# A helical minibinder against a DUF4259 protein

The target is a DUF4259 domain-containing protein from Gammaproteobacteria: MGAWGIGNFENDDAVDWTYDVADSKGVKVLITPLRNVASESDYLEAPDCCQALASAEIIAKALSQDISDLPEEIQVWLKQKKGIFGKPPAIEKEHASLATEAVKRVVSNSELKELWEESGEYDQWVSKQKQLLEALEGFNQ

The starting binder is an 87-residue minibinder: DSEEAREAIRERMRELRAIYRAKGQEIYAEYREKVAKLREEAAETGDEEDFARRLRRIRRIYRYYNIKNFLEGIKKHKELEAELAAV

This is the structural model for those sequences.
């Protein structure tokens, strides 16, 4: 996988996935990568982890109503001004619970964690994910 | 002039991203093909322990390729960031 920073959109797997999000309708596109990570019983591959972390970031920012740091195409998608008969994706607190579970799995044991450990930037990367978890847990009930 | 130099470096960054994106996609395509063949063989034999052992070996090989691609990509990107900052 290609990456250029510790941010959850600073890698090719996340960026490629955001184009899939922008072309989709509804919240299912956000849920799928989170469920894939949360339900994986064996080995968490880095592309799946990157998509899960990007999805978790979108959910956290949408729930906090602070989306300005998200990619432009995702900001447009969250407002659903594109597409036929568009409605905003229904992002709710139950999605924050699933995202929390997925992020914890990625940070606990995954190929993505191993890549960042090898890079010498693990502390910066994990600190970013802990901030994300803190934001998500603020919405868990 | 300095903005022209910055844009040239940004173009090189985009080219760099495209290279490591393509290499990363290639690594996962080969990995998934090998895993698919391994699953086919396991379905024929029913030998789950052999499948698990061979899968771990394939994963170790392709994890090495993924680490190498990831580290080289980050290193080269940081070098271009330093060049950009020096302009």
């Amino acid at each position: 996988m290609g990456a250029w920073g510790i941010g959850n959109f600073e890698n090719d797997d996340a960026v490629d996935w955001t184009y899939d999000v922008a072309d989709s309708k509804g919240v299912k596109v956000l849920i799928t990568p989170l469920r894939n990570v949360a339900s994986e019983s064996d080995y968490l591959e880095a592309p799946d982890c990157c998509q899960a972390l990007a999805s978790a970031e979108i959910i956290a920012k949408a729930l906090s109503q602070d989306i300005s740091d998200l990619p432009e195409e995702i900001q447009v998608w969250l407002k659903q001004k594109k597409g036929i008969f568009g409605k905003p994706p229904a992002i709710e607190k139950e999605h924050a619970s699933l995202a929390t579970e997925a992020v914890k799995r990625v940070v606990s044991n995954s190929e993505l964690k191993e890549l960042w450990e090898e890079s010498g930037e693990y502390d910066q990367w994990v600190s970013k994910q802990k901030q994300l978890l803190e934001a998500l847990e603020g919405f868990n009930q | 002039d300095s903005e022209e130099a910055r844009e040239a470096i940004r173009e090189r960054m985009r080219e760099l991203r495209a290279i490591y994106r393509a290499k990363g996609q290639e690594i996962y395509a080969e990995y998934r093909e090998k895993v698919a063949k391994l699953r086919e063989e396991a379905a024929e034999t029913g030998d789950e322990e052999d499948f698990a052992r061979r899968l771990r070996r394939i994963r170790r090989i392709y994890r090495y390729y993924n680490i190498k691609n990831f580290l080289e990509g980050i290193k080269k990107h940081k070098e271009l960031e330093a060049e950009l900052a020096a302009v």

Two binder helices face a site built from the target's N-terminal loop (M1 to W4), a helical stretch from E111 to E121, and an edge running from D42 to D48, with D12 and D16 also taking part. The site mixes hydrophobic side chains with many acids.

All structures and binding outcomes here come from computer prediction, and none has been measured. Each mutant is compared with the parent sequence, meaning the best design up to that point. Swaps are always in the binder.

## Beside the target's N-terminal loop

What happens when N69G removes a side chain from helix 2?

Result: Predicted affinity is about the same. Binder N69 only grazes target M1, and glycine keeps no steady contact, so there seems little to lose. Elsewhere, binder R32 gains a salt bridge to target D48. The swap is not kept.

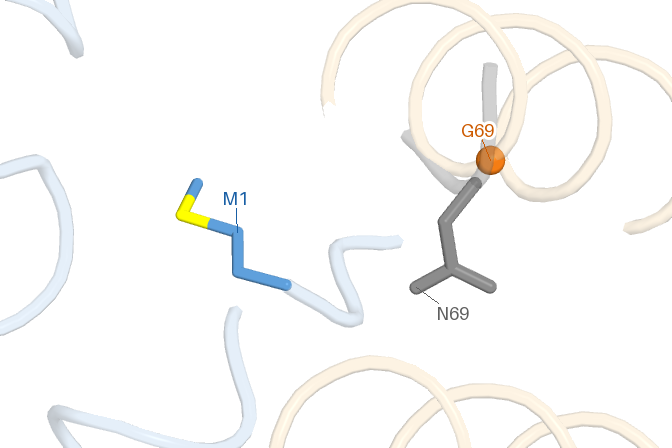
N69G near target M1, with the old side chain gray, the new one orange and target residues blue. These views use one predicted model apiece and draw its polar contacts as dashes; some don't hold up in repeat predictions, and the text doesn't count them.

Does an aromatic ring further along helix 2, I74F, make a difference?

Result: Predicted affinity hardly moves. Isoleucine rests against target W116, while phenylalanine also reaches target W4, G5 and E121. Binder R63 meanwhile loses its packing against target E114. A wider footprint need not make a better design, and I74 stays.

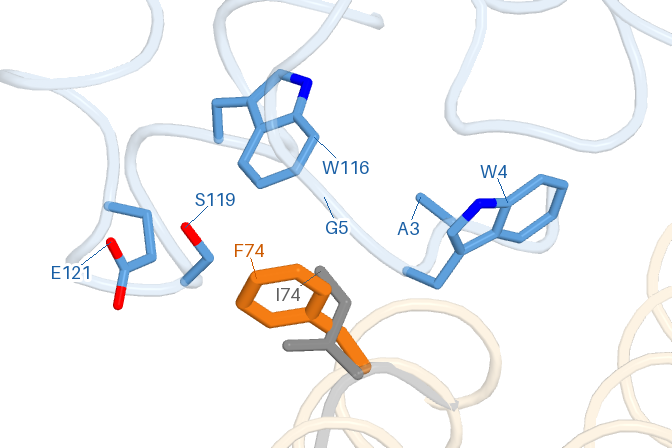
I74F among target W4, G5, W116 and E121.

How does R17Y/Y20F/F70K, which alters both helices, compare?

Result: Predicted affinity falls sharply, and the binder cannot be placed reliably. In the parent sequence, R17 lies against target W4, Y20 brushes target G2, and F70 nestles among target M1, A3, L115 and W116. A charge in that hydrophobic pocket is a plausible cause, but this mutant cannot separate the three swaps.

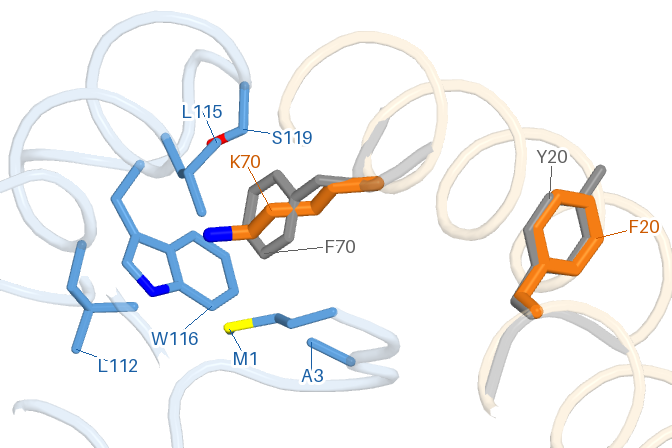
F70K and Y20F, laid onto the earlier design's pose, with target M1, A3, L115 and W116.

What does G73N do by adding a small amide to helix 2?

Result: The swap is computed to be neutral. Glycine has only a glancing contact with target A3, whereas asparagine hydrogen-bonds to its backbone, and binder H77 gains a bond to the backbone of target W4. These bonds may merely replace ones made with water. G73 is retained.

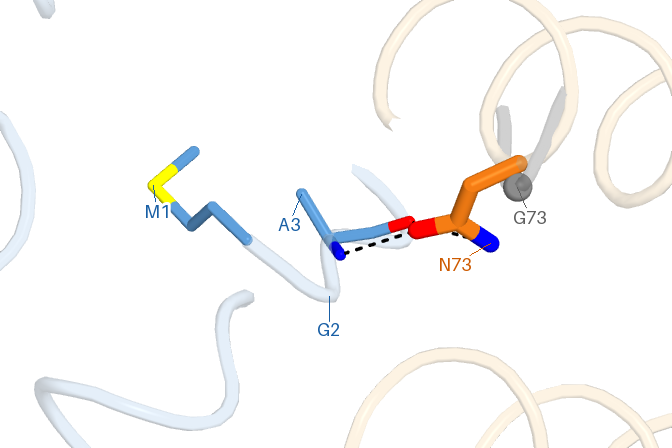
G73N beside target M1, G2 and A3.

## The acidic edge and the neighboring pocket

On helix 1, how does a positive charge compare with a ring in Y28K?

Result: Predicted affinity is lower. Tyrosine lies against target P47 and hydrogen-bonds to target E111. Lysine keeps the proline contact and forms a salt bridge with target E45, but the E111 bond goes, as does the packing of binder Y31 against E45. The new charge pair apparently does not repay what the tyrosine provides.

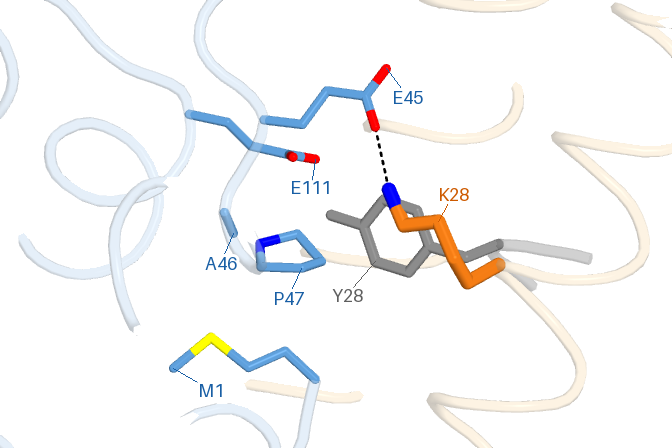
Y28K with target E45, P47 and E111.

What follows from R17N/R59V/F70Y?

Result: Predicted affinity is far lower, and the binder sits in a different pose. Neither N17 nor Y70 holds a steady contact. Binder R59 pairs with target D42 and leans on Y43 in the parent sequence, while V59 meets target A22 instead. Three sets of contacts vanish together, so no single swap can be blamed.

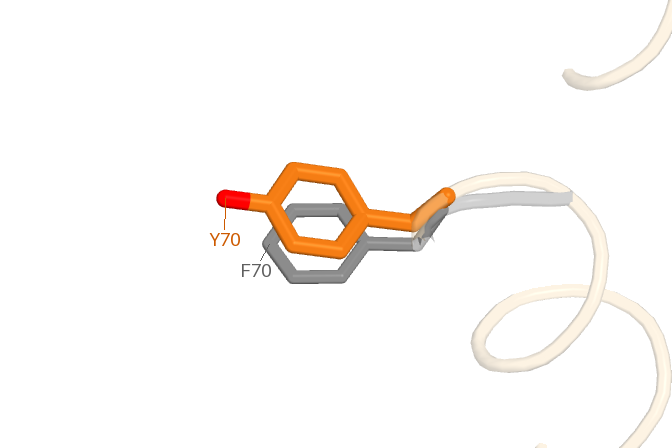
F70Y, with the old binder laid onto the new pose and no target residue close enough to be drawn.

## The middle of helix 2

What does a long, charged side chain do in G73R?

Result: There is no appreciable change in predicted affinity. Where glycine just skims target A3, arginine extends along target G2 and W4 to form a salt bridge with D12. Binder R17 also pairs with target D16. Position 73 seems permissive, with neither replacement offering an advantage, so glycine stays.

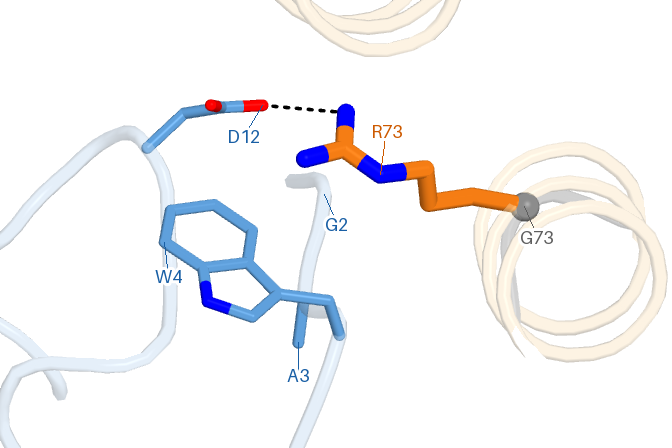
G73R with target G2, W4 and D12.

What if F70E alone replaces a ring with an acid?

Result: Predicted affinity drops steeply, and no dependable pose emerges. The ring's contacts with target M1, A3, L115 and W116 are given up, and a carboxylate would probably be costly to bury among them. One swap at this position is enough to upset the modelled complex.

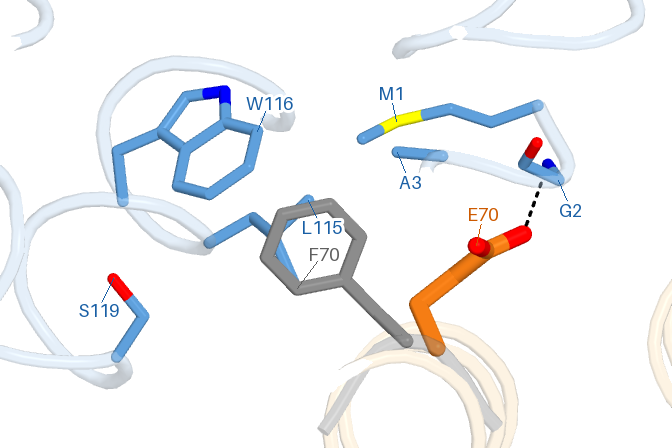
F70E with target M1, A3, L115 and W116.

Does the branching of a side chain matter in L71I?

Result: Predicted affinity holds level. Both isomers lie against target E118 and S119, which suggests this spot does not demand an exact shape. Binder N69 gains a hydrogen bond to the backbone of target M1, but the parent sequence stands.

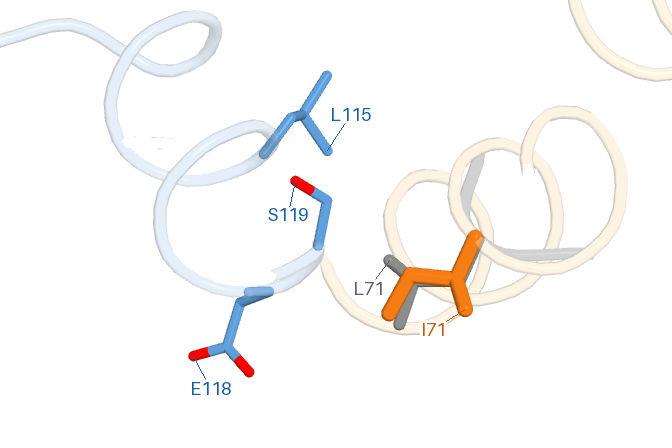
L71I beside target L115, E118 and S119.

How does the short acid of F70D fare?

Result: The swap is computed to be strongly unfavorable. Aspartate still touches target M1 and L115 and hydrogen-bonds to the backbone of G2, but it loses A3 and W116. One polar bond appears to be a poor substitute for a ring that fills the pocket.

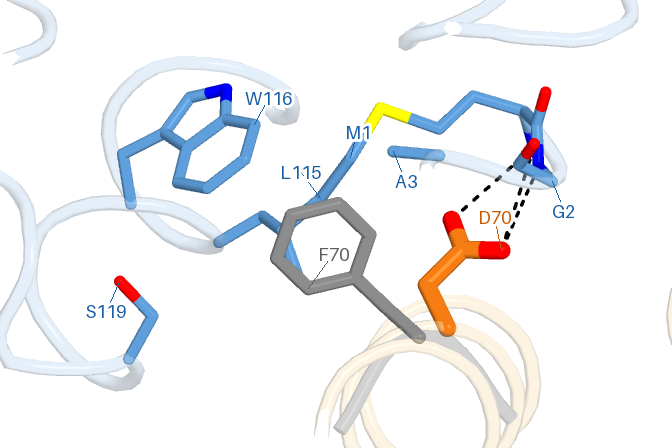
F70D with target M1, G2, A3, L115 and W116.

What comes of trimming one carbon with I67V?

Result: Predicted affinity is essentially unchanged. Valine touches target L115 and E118 just as isoleucine does, so the extra carbon seems dispensable. The swap is not carried forward.

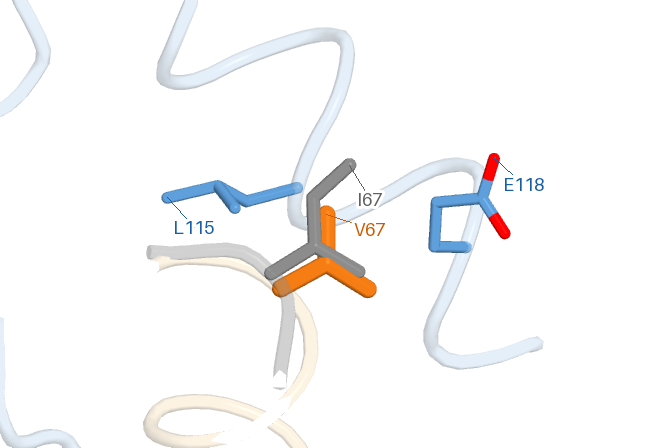
I67V against target L115 and E118.

## Around target W4

What is the effect of removing a charge from helix 1 with R17Q?

Result: Predicted affinity stays about where it is. Glutamine lies against target W4 as arginine does, and binder R21 and N69 gain hydrogen bonds involving backbone at target D12 and M1, respectively. The charge at position 17 looks optional, though R17 remains.

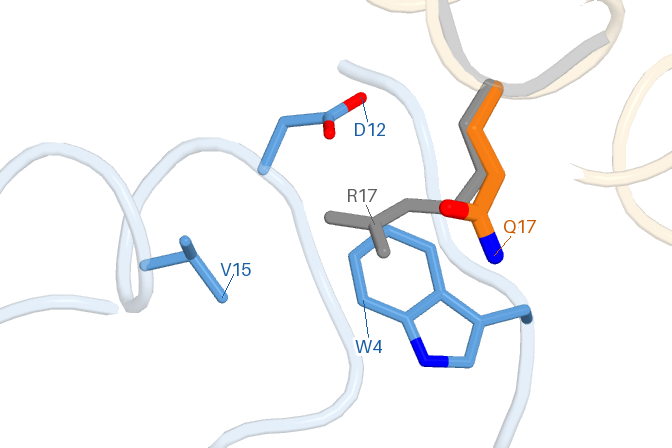
R17Q with target W4, D12 and V15.

How does the combination R59V/N66K/H77R perform?

Result: Predicted affinity falls a long way, with no trustworthy placement of the binder. The swaps disturb the salt bridge from R59 to target D42, the hydrogen bond from N66 to target E111, and the contact of H77 with target W4. Their shares are unknown, but introducing two basic residues near an acidic surface is no guarantee of a gain.

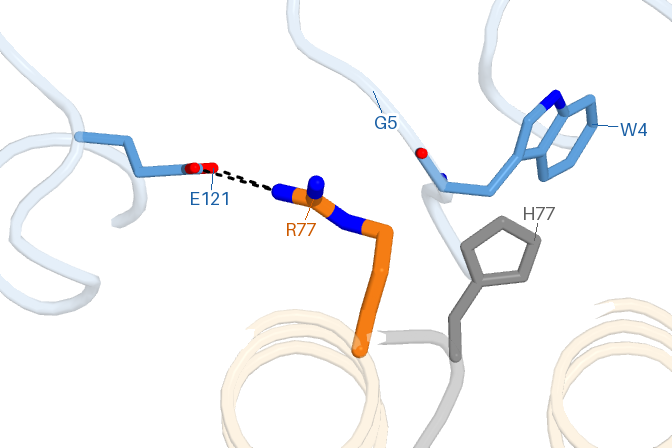
H77R near target W4, G5 and E121.

What about a hydrophobic side chain on helix 1, R17L?

Result: Predicted affinity is much lower. Leucine still touches target W4, so the contacts do not explain the drop. Since arginine and glutamine both serve, the position may prefer a long side chain with a polar tip, perhaps because target D12 is nearby.

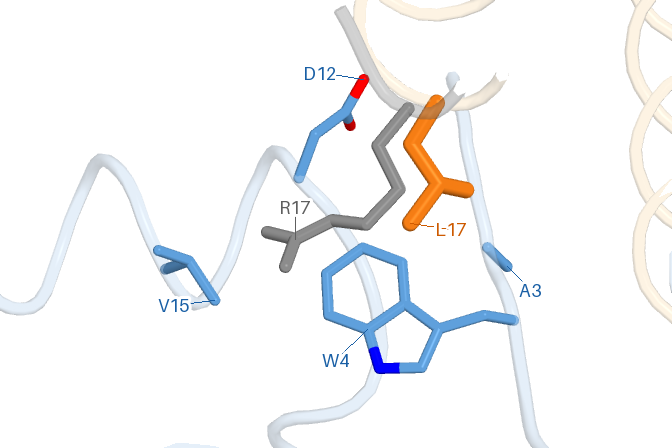
R17L with target W4, D12 and V15.

Does a larger ring late in helix 2, H77Y, change anything?

Result: Predicted affinity is similar to that of the parent sequence. Histidine and tyrosine both rest against target W4, and either flat ring seems adequate beside the tryptophan. The swap is not adopted here.

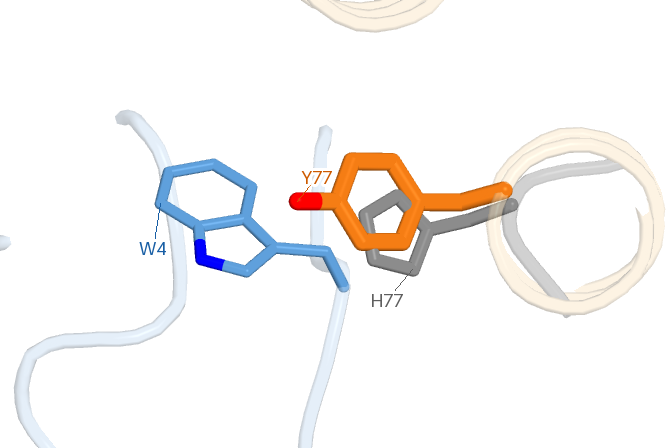
H77Y against target W4.

## Along the target helix from E111 to S119

What happens when the same tyrosine comes as part of Q25N/I67S/H77Y?

Result: Predicted affinity rises, and this mutant becomes the parent sequence. Binder position 25 still only brushes target D16, and Y77 keeps the contact with target W4. S67 trades packing against target L115 and E118 for a hydrogen bond to E118. Binder R63 shifts its packing from target E114 to E111 and L115, and binder R32 pairs with target D48.

H77Y is neutral alone, which points toward the other swaps or the combination. A small hydroxyl could suit the neighboring glutamate and leave room for R63, but I67S is never tested by itself.

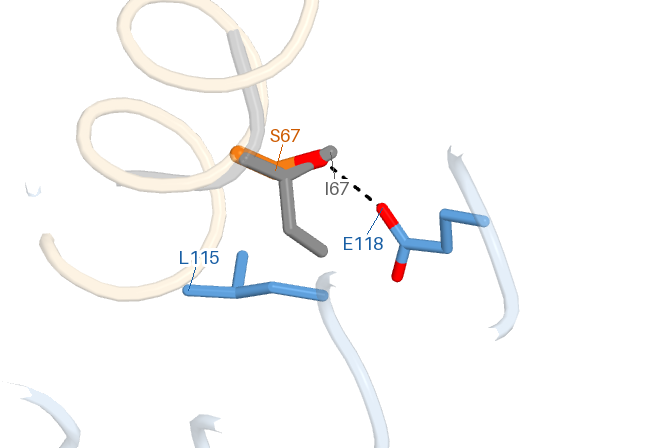
I67S beside target L115 and E118.

What does the polar ring of L71H do in this background?

Result: Predicted affinity shows no clear shift. Histidine preserves leucine's contacts with target E118 and S119 and adds a hydrogen bond to E118. Together with L71I, this suggests a tolerant rim position. L71 stays.

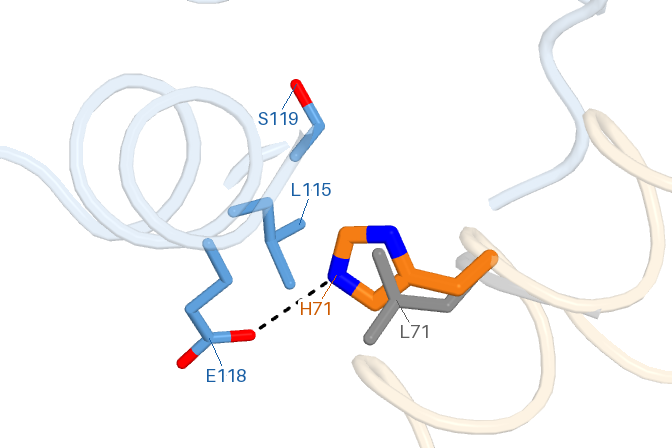
L71H with target L115, E118 and S119.

How does a flexible hydrophobic chain compare with a ring in F70M?

Result: Predicted affinity falls heavily. Methionine touches target M1, L115 and W116 but misses A3. The binder also loses the hydrogen bond from N66 to target E111 and the salt bridge from R32 to target D48, despite a new bridge from R21 to target D12. Hydrophobicity alone seems insufficient, and the pocket probably needs the breadth and rigidity of phenylalanine.

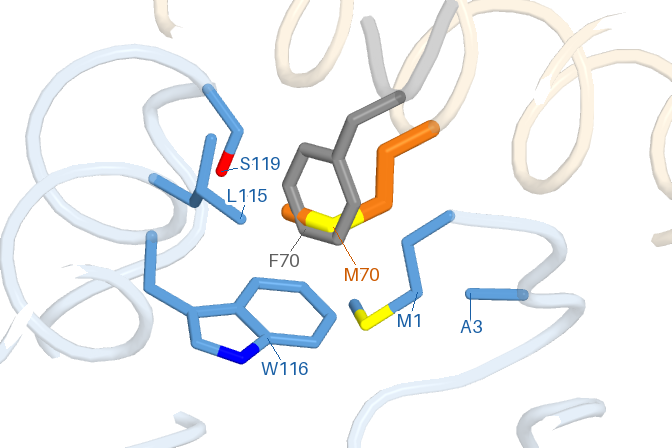
F70M among target M1, A3, L115 and W116.

What happens when N66D turns an amide on helix 2 into an acid?

Result: Predicted affinity is higher, and the swap is kept. Asparagine hydrogen-bonds to target E111, whereas aspartate bonds to the backbone of target M1, despite lying close to the like charge of E111. Binder Y28 moves its hydrogen bond from target E111 to E45, and binder Y62 takes up E111, while the bridge from binder R32 to target D48 is lost. A carboxylate is a good acceptor for a backbone NH, and that bond, with the rearranged tyrosines, may outweigh the repulsion.

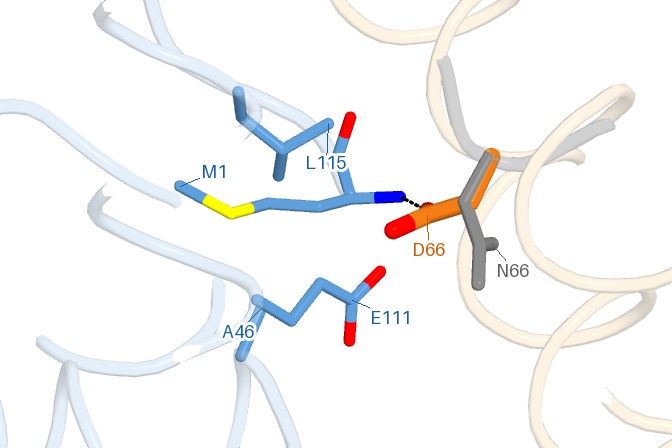
N66D with target M1, A46, E111 and L115.

## The assembled interface

The best design carries Q25N/N66D/I67S/H77Y, with higher predicted affinity than the start and a confidently modelled interface: DSEEAREAIRERMRELRAIYRAKGNEIYAEYREKVAKLREEAAETGDEEDFARRLRRIRRIYRYYDSKNFLEGIKKYKELEAELAAV

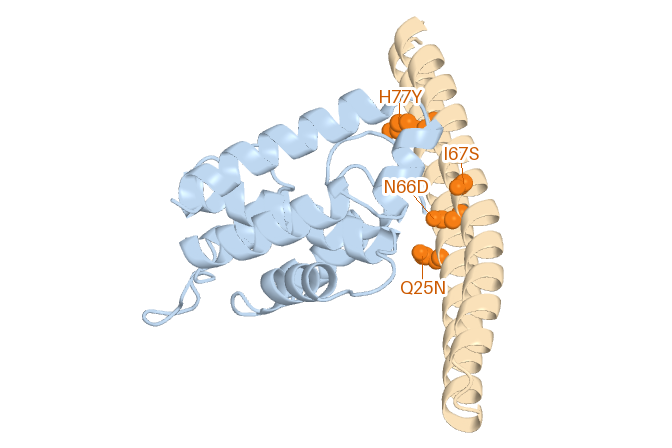
The whole final complex, with the target pale blue, the binder pale orange and the side chains that differ from the start as orange spheres.

## What this target wants

Above all, the predictions favor phenylalanine at binder position 70, filling the pocket formed by target M1, A3, L115 and W116. Around it they favor aspartate at 66, bonded to the target's M1 backbone, and tyrosine over lysine at 28, against target P47. Serine at 67, facing target E118, is favored as part of a combination. Beside target W4, they accept arginine or glutamine at 17 and histidine or tyrosine at 77.

In the final model, binder R21, R32, R59, R63 and K78 form salt bridges with the surrounding target acids, though none is tested alone. Binder positions 69, 71, 73 and 74 tolerate the swaps tried, and extra contacts there bring no predicted gain.

The predictions argue against acids or methionine at 70, leucine at 17, and adding positive charge simply because the target is acidic.